Q: What is the target, and what kind of site does it offer?

A: It is the MTTase N-terminal domain of tRNA-2-methylthio-N(6)-dimethylallyladenosine synthase from Rickettsia typhi. The site is mostly helices and loops, mixing nonpolar and charged side chains. Every structure and change in binding described here is computed, not measured.

Q: The target sequence is: KKLYIKTYGCQMNVYDSVKIQDLLYPFGYESTEDIKEADIIILNTCHIREKAAEKTYSELGRIKKLQNTRKQEGLNPAIIVVAGCVAQAEGEVIFTRTPYVDIVVGPQSYYNLPELISKVVR

The starting antibody Fv is: VH: EVQLVESGGGLVQPGGSLRLSCAASGFTFSDYVMNWVRQAPGKGLEWVSWINARGIVSYYADSVKGRFTISRDNAKNSLSLQMNSLRDEDTAVYYCAREELLDVHVVLDVWGQGTTVTVSS VL: DIQMTQSPSSVSASVGDRVTITCRASQGIKKWLAWYQQKPGKAPKFLIYAASKLHSGVPSRFSGSGSGTDFTLTISSLQPEDFATYYCLQLDSFPRTFGGGTKVEIK

Predicted structure:
Amino acid sequence: KKLYIKTYGCQMNVYDSVKIQDLLYPFGYESTEDIKEADIIILNTCHIREKAAEKTYSELGRIKKLQNTRKQEGLNPAIIVVAGCVAQAEGEVIFTRTPYVDIVVGPQSYYNLPELISKVVR
Amino acid sequence: EVQLVESGGGLVQPGGSLRLSCAASGFTFSDYVMNWVRQAPGKGLEWVSWINARGIVSYYADSVKGRFTISRDNAKNSLSLQMNSLRDEDTAVYYCAREELLDVHVVLDVWGQGTTVTVSS
Amino acid sequence: DIQMTQSPSSVSASVGDRVTITCRASQGIKKWLAWYQQKPGKAPKFLIYAASKLHSGVPSRFSGSGSGTDFTLTISSLQPEDFATYYCLQLDSFPRTFGGGTKVEIK
Repeated sequence: KKLYIKTYGCQMNVYDSVKIQDLLYPFGYESTEDIKEADIIILNTCHIREKAAEKTYSELGRIKKLQNTRKQEGLNPAIIVVAGCVAQAEGEVIFTRTPYVDIVVGPQSYYNLPELISKVVR
Repeated sequence: EVQLVESGGGLVQPGGSLRLSCAASGFTFSDYVMNWVRQAPGKGLEWVSWINARGIVSYYADSVKGRFTISRDNAKNSLSLQMNSLRDEDTAVYYCAREELLDVHVVLDVWGQGTTVTVSS
Repeated sequence: DIQMTQSPSSVSASVGDRVTITCRASQGIKKWLAWYQQKPGKAPKFLIYAASKLHSGVPSRFSGSGSGTDFTLTISSLQPEDFATYYCLQLDSFPRTFGGGTKVEIK
């Protein structure tokens, strides 16, 4: 299984992305640089400026188009996760605006990711 | 043809329970977010509940939170609303509604014809 | 919770009249607003999304405008099939909330 993380912003988010990789590795997820082959896509967001949420929603729109292409090709859609400061700041608004997002997790909740992903997979 | 058909409404005593169903056809049910919306006799529309396409995230209006449970069975193309601890104010026509994403905005684009729930002594 | 205040609650009009219906949100909702038409005994029918974009097949006499807190649905020349109740719905945040409705009646 393949894990794609897009990391936004500062070095702290780089460390958090490595932590997420390490957390998911025992569950069979190996990192990929190719979003098209990913079984899980994580946007690890940083709330630096007001445009941070706008950039996140723009990237989610591109991911939705990718998911539509995968469906047309008979492939399973990837699990979509929004993580980090934008996830914490926006909260449930992410679900109402981008209802195709599966998981929203703030910086203090990364340890919940394996359980949350297990619920989506089942 | 895209179609939603609600069922399970009826007459029930206060404190009772009912389970509503919504059968979907003519589209890939598992791709769509679903909502329940209700309308009391002679009154306006009230949003009740929302469930994502995978069936793992749900939200409720405060008036039903803790009493109603939305769920879906994507293998059976079925949406459900379990309603417990029913009250007089829950009397309404209940609609299931499909949520569509048009460009970057959502809308409730397809509605069923509704099923009537009457809660009275 | 976002309150949607819809006005007027009813309007009596004749065929050919221009009808204007407004919704005001208690806080900014950008363009996350839809308009619905409902006839007696029927489910609501989707007319407009994103405040101003007409659904396919909706007659061009219907138009929507607004952003933020103040929104308007206009029927430029009322037709017999337009006598109905109209609702706005905000889709910006949970809980999703409808306006109270505007009944358009024949004069």

How do they meet?

A: With each chain numbered sequentially, the heavy chain covers target Phe95, Pro99, Tyr100 and Val120 and forms salt bridges with target Lys71 and Asp102. The light chain meets target Glu92, Phe95, Thr96 and Arg97. Each mutant is compared with the parent sequence, meaning the best design so far.

Q: What does heavy-chain Asn52Ile + light-chain Lys30Ser do?

A: It is predicted to be very damaging. Asn52 in CDR-H2 only grazes target Pro99 and Val101, while Lys30 in CDR-L1 sits near the similarly charged target Arg97. Serine should ease that repulsion, but the mutant cannot be placed reliably, so contacts do not explain the loss.

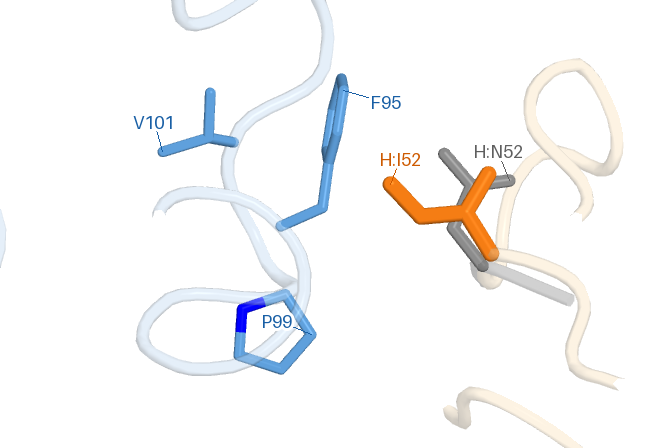
Heavy-chain Asn52Ile near target Phe95, Pro99 and Val101, with the old side chain gray, the new one orange and target residues blue. These views use one predicted model apiece and draw its polar contacts as dashes; the discussion ignores those that don't recur across predictions.

Q: And light-chain Trp32Asp + Ser93Glu?

A: Predicted affinity falls sharply. Trp32 in CDR-L1 rests against target Arg97, and Ser93 in CDR-L3 brushes target Thr96. No dependable complex emerges; perhaps added negative charge cannot replace an aromatic surface against the arginine.

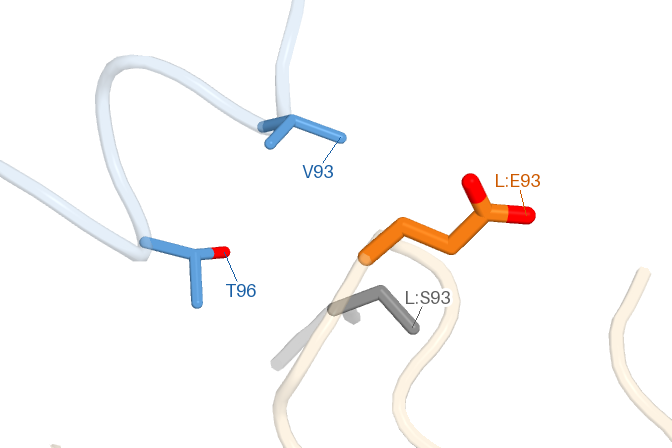
Light-chain Ser93Glu beside target Val93 and Thr96.

Q: What about light-chain Lys30Asp + Phe94Met?

A: That pair is predicted to be very harmful. Phe94 in CDR-L3 lies across target Glu92, Phe95 and Thr96, and flexible methionine may cover them less well. The mutant's position is uncertain, though, and neither mutation can be singled out.

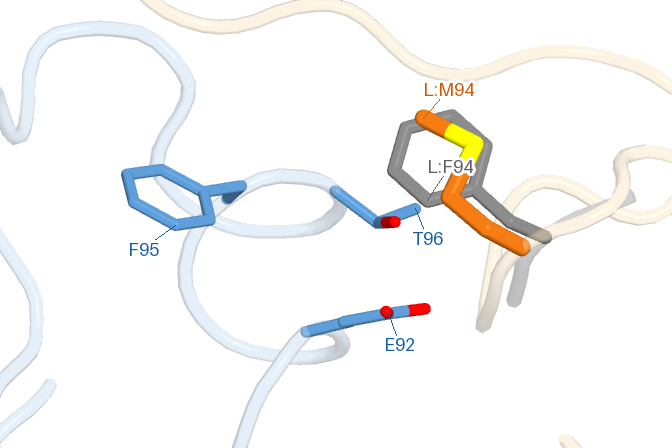
Light-chain Phe94Met with target Glu92, Phe95 and Thr96.

Q: And light-chain Lys30Glu + Phe94Tyr, at the same positions?

A: Predicted affinity again falls steeply, with no trustworthy structure to inspect. Glutamate should suit target Arg97 in principle, so one possibility is that tyrosine's extra hydroxyl fits poorly where phenylalanine meets the target helix.

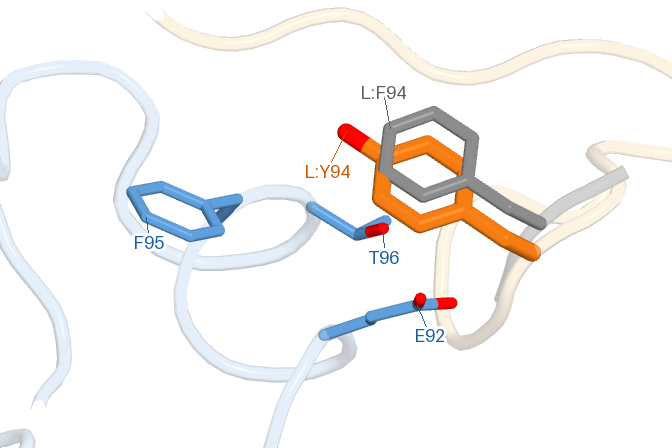
Light-chain Phe94Tyr with target Glu92, Phe95 and Thr96.

Q: How does light-chain Trp32Tyr fare?

A: It is predicted to be advantageous and enters the parent sequence. Tyrosine lies against target Arg97 just as tryptophan does, and aromatic faces suit arginine's flat, charged end. The contacts do not reveal why the smaller ring is preferred.

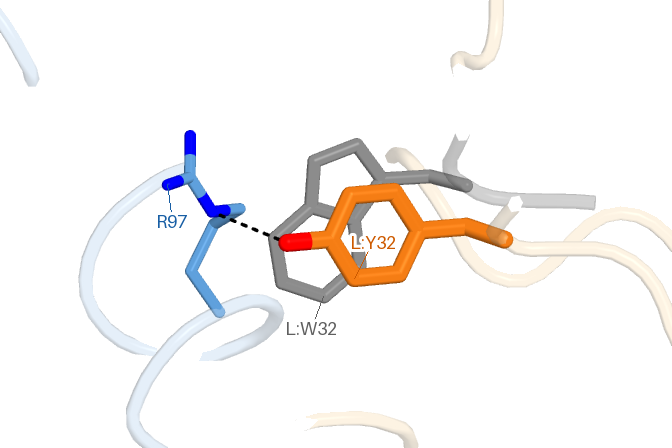
Light-chain Trp32Tyr beside target Arg97.

Q: What happens with heavy-chain Arg54Val + Val106Trp?

A: Predicted affinity falls a long way. Arg54 in CDR-H2 hydrogen-bonds to the backbone of target Ala78, forms a salt bridge with target Asp102 and touches target Val120. Val106 in CDR-H3 sits against target Pro99. Valine cannot make arginine's polar bonds, and tryptophan may crowd the proline, but the modelled complex is too uncertain to confirm either explanation.

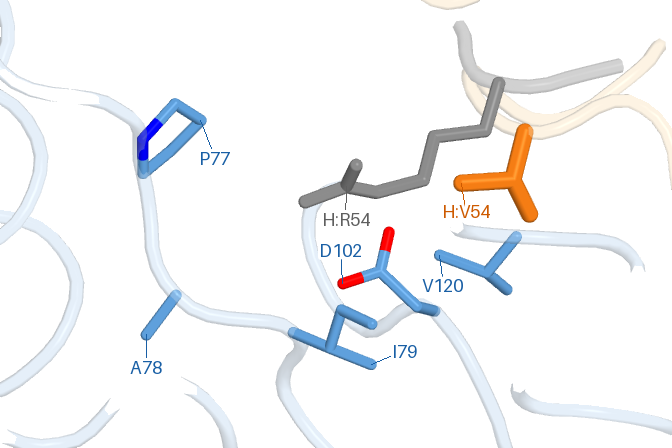
Heavy-chain Arg54Val near target Ala78, Asp102 and Val120.

Q: And heavy-chain Leu101Asp + light-chain Lys30Glu?

A: This is predicted to be severely damaging. Leu101 in CDR-H3 leans on target Tyr100, and putting a charge against that ring could outweigh any relief near target Arg97. That remains an inference, since the mutant has no convincing placement.

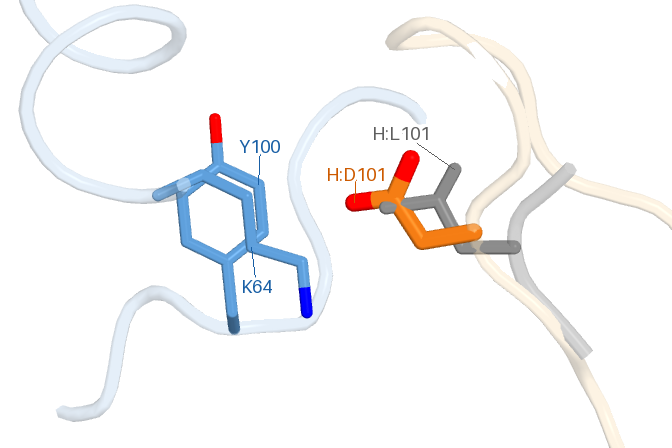
Heavy-chain Leu101Asp with target Lys64 and Tyr100.

Q: What about light-chain Lys30Glu + Arg96Phe?

A: Predicted affinity rises, and both mutations join the parent sequence. Glu30 turns a repulsion with target Arg97 into a salt bridge. In CDR-L3, Phe96 trades arginine's hydrogen bond to target Thr96 for packing against it, while a backbone hydrogen bond to that threonine shifts from light-chain Leu91 to Asp92.

Both mutations remove positive charge, which plausibly suits the neighbourhood of target Arg97, though their shares cannot be separated. The result also suggests that the earlier Lys30Glu mutants suffer from their partner mutations, or that glutamate needs Phe96 alongside it.

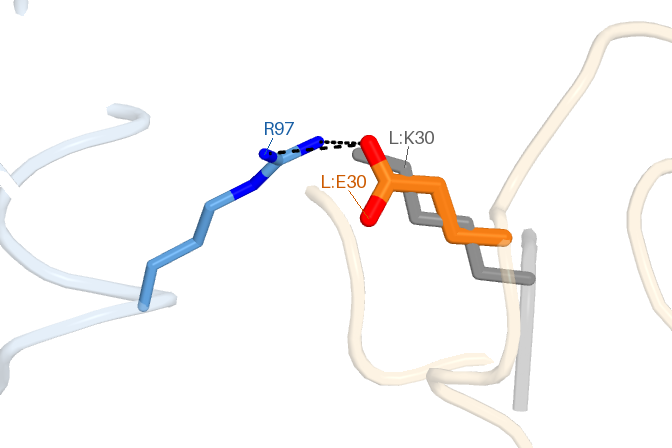
Light-chain Lys30Glu beside target Arg97.

Q: What does heavy-chain Arg54Asn + light-chain Glu30Tyr do?

A: It is predicted to be very harmful. Asn54 hydrogen-bonds to target Asp102 but lacks arginine's salt bridge and its contacts with target Ala78 and Val120. Tyr30 makes no lasting contact, so its position's bridge to target Arg97 goes too.

Heavy-chain Asp31 and Ile56 also lose their packing against target Lys71 and Val120, respectively, although heavy-chain Leu101 reaches target Lys64. Losing charge pairs on both sides of the site is a likely cause.

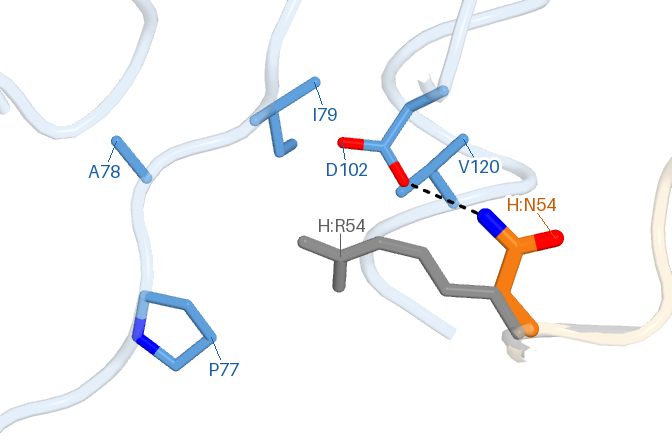
Heavy-chain Arg54Asn near target Ala78, Asp102 and Val120.

Q: And heavy-chain Ala53Met?

A: Predicted affinity is essentially unchanged, so the parent sequence stays. Alanine in CDR-H2 has no consistent contact, whereas methionine reaches target Tyr100, and heavy-chain Val33 and Leu101 settle against target Pro99. More contact does not automatically mean better predicted binding.

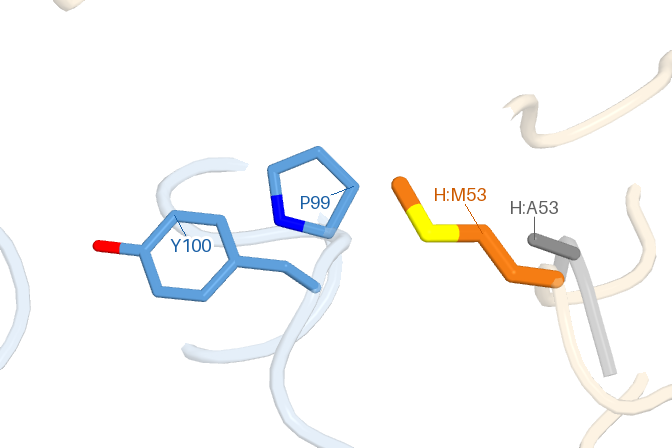
Heavy-chain Ala53Met with target Pro99 and Tyr100.

Q: How about heavy-chain Ile56Leu?

A: It is predicted to be tolerated, with no clear gain, and is not kept. This CDR-H2 leucine retains target Val120 and adds target Lys119, while heavy-chain Val33 meets target Pro99. However, heavy-chain Arg54 loses its hydrogen bond to target Ala78, and light-chain Phe94 leaves target Glu92. The gains and losses may cancel.

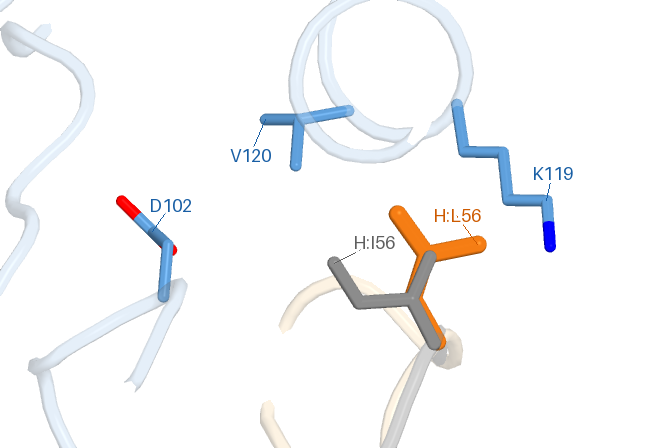
Heavy-chain Ile56Leu near target Asp102, Lys119 and Val120.

Q: What follows from heavy-chain Trp50Met + Arg54Val?

A: Predicted affinity falls heavily. Trp50 in CDR-H2 presses against target Phe95, so this pair removes an aromatic contact along with arginine's bonds to target Ala78 and Asp102. Either loss could matter, and the mutant finds no reliable binding arrangement.

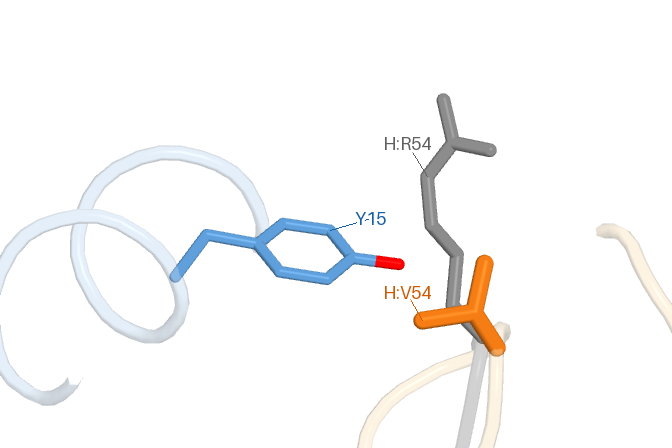
Heavy-chain Arg54Val near target Tyr15, with the parent antibody overlaid on the mutant's pose.

Q: And heavy-chain Tyr32Asp?

A: It is predicted to be harmless but no improvement, so it is left out. Neither residue at this CDR-H1 position keeps in touch with the target, which may explain the indifference. Heavy-chain Val33 and Leu101 pick up target Pro99 and Lys64, respectively, without evident benefit.

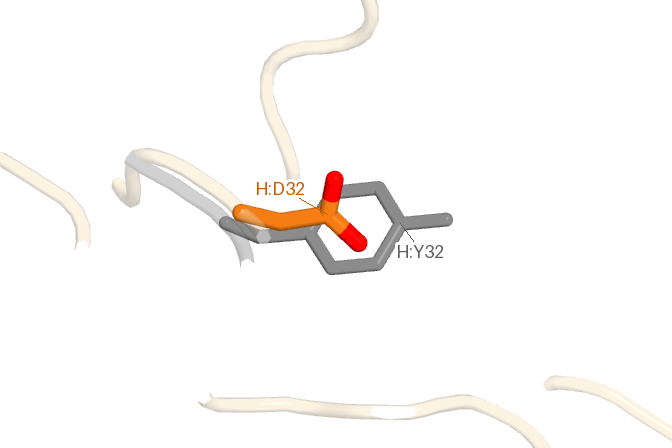
Heavy-chain Tyr32Asp, with no target residue near enough to be drawn.

Q: What about heavy-chain Ile56Thr + Val106Thr?

A: The pair is predicted to be helpful and is carried forward. Thr56 still touches target Val120, and Thr106 still touches target Pro99. Threonine keeps a branched shape while adding a hydroxyl, which might suit partly exposed positions, but the unchanged contacts neither explain the gain nor assign it to one mutation.

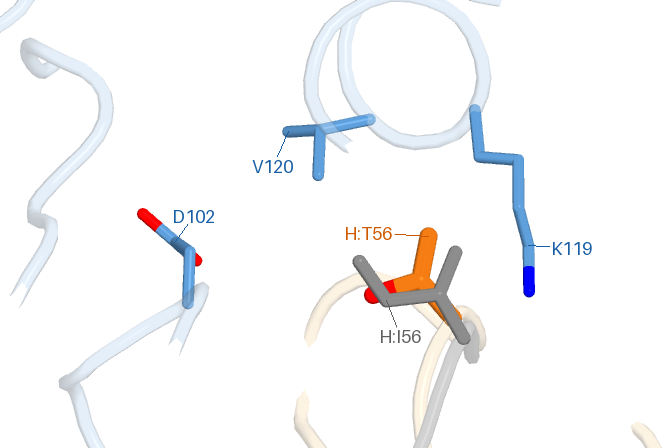
Heavy-chain Ile56Thr near target Asp102, Lys119 and Val120.

Q: How does heavy-chain Trp50Ile + light-chain Phe96Gln fare?

A: It is predicted to be highly damaging. The parent's rings lie against target Phe95 and Thr96, respectively, and the smaller replacements may leave that stretch poorly covered. The mutant's placement is too doubtful to establish new contacts.

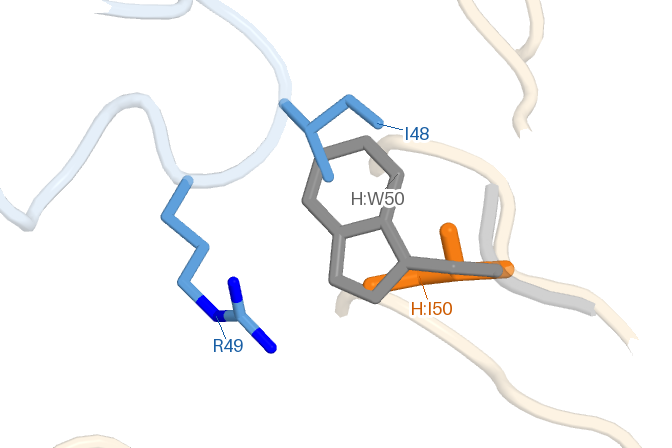
Heavy-chain Trp50Ile near target Ile48 and Arg49, with the parent antibody overlaid on the mutant's pose.

Q: And heavy-chain Ala53Met + Glu99Thr?

A: Predicted affinity rises, and this becomes the parent sequence. Met53 again reaches target Tyr100. Glu99 in CDR-H3 only skims target Thr96 and Pro99, and its threonine replacement has no persistent contact. Meanwhile heavy-chain Thr56 gains target Lys119, and heavy-chain Leu101 gains target Pro99.

Since Ala53Met alone is neutral in an earlier parent, removing the glutamate's charge may matter, by itself or together with methionine. The different backgrounds leave that open.

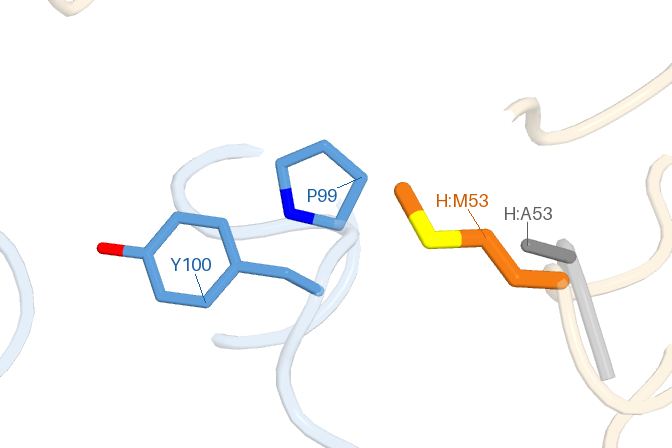
Heavy-chain Ala53Met beside target Pro99 and Tyr100.

Q: What does heavy-chain Arg54Val do alone?

A: Predicted affinity falls slightly, so arginine stays. Valine keeps contact with target Val120 but gives up target Ala78 and Asp102. The small cost suggests that the earlier large losses involving Arg54Val owe much to heavy-chain Val106Trp and Trp50Met, although this parent may simply be more forgiving.

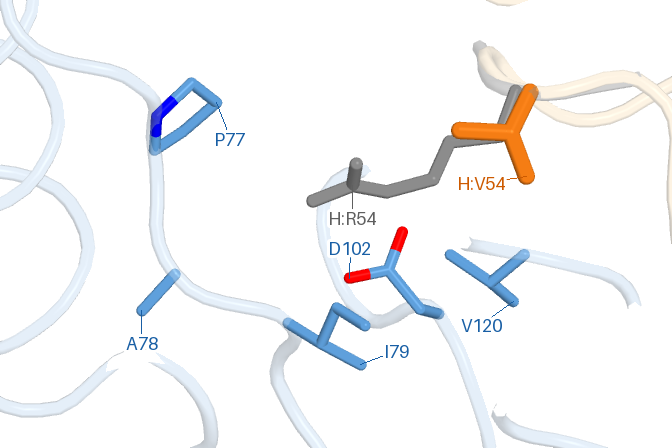
Heavy-chain Arg54Val with target Ala78, Asp102 and Val120.

Q: Which design is best overall?

A: It carries heavy-chain Ala53Met + Ile56Thr + Glu99Thr + Val106Thr and light-chain Lys30Glu + Trp32Tyr + Arg96Phe. Its predicted binding is far better than the starting antibody's, and its interface is modelled with confidence.

Its sequence is: VH: EVQLVESGGGLVQPGGSLRLSCAASGFTFSDYVMNWVRQAPGKGLEWVSWINMRGTVSYYADSVKGRFTISRDNAKNSLSLQMNSLRDEDTAVYYCARTELLDVHTVLDVWGQGTTVTVSS VL: DIQMTQSPSSVSASVGDRVTITCRASQGIEKYLAWYQQKPGKAPKFLIYAASKLHSGVPSRFSGSGSGTDFTLTISSLQPEDFATYYCLQLDSFPFTFGGGTKVEIK

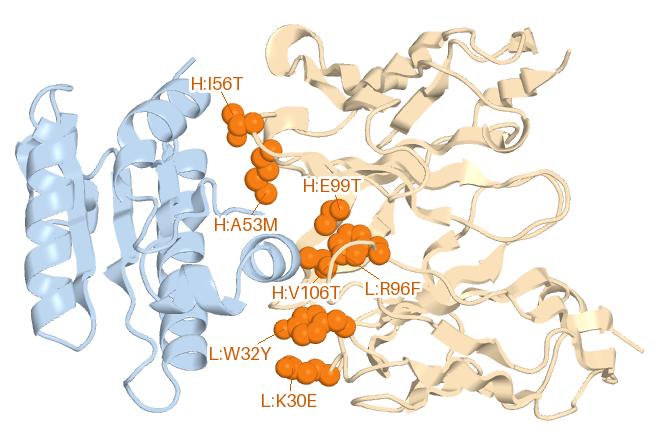
The whole final complex, with the target pale blue, the antibody pale orange and side chains that differ from the start as orange spheres.

Q: What does this target want from a binder?

A: Around target Arg97, the predictions favor acidic partners and an aromatic face: light-chain Glu30, Asp92 and Tyr32. Along target Glu92, Phe95 and Thr96 they favor rings, supplied by heavy-chain Trp50 and Tyr59 and light-chain Phe94 and Phe96.

At target Pro99 and Tyr100, the favored design uses nonpolar heavy-chain Met53 and Leu101 with compact Thr106, and leaves heavy-chain position 99 uncharged. Heavy-chain Thr56 covers target Lys119 and Val120. Heavy-chain Asp31 pairs with target Lys71 and heavy-chain Arg54 with target Asp102, though arginine's predicted advantage over valine is slight.

The predictions disfavor mutants that remove the rings at heavy-chain 50 or light-chain 32, replace light-chain Phe94, or put isoleucine at heavy-chain 52, aspartate at heavy-chain 101 or tryptophan at heavy-chain 106. They also disfavor giving up the salt bridges of heavy-chain Arg54 and light-chain Glu30 together. All these warnings come from paired mutations, so they are firmer for the combinations than for any one position.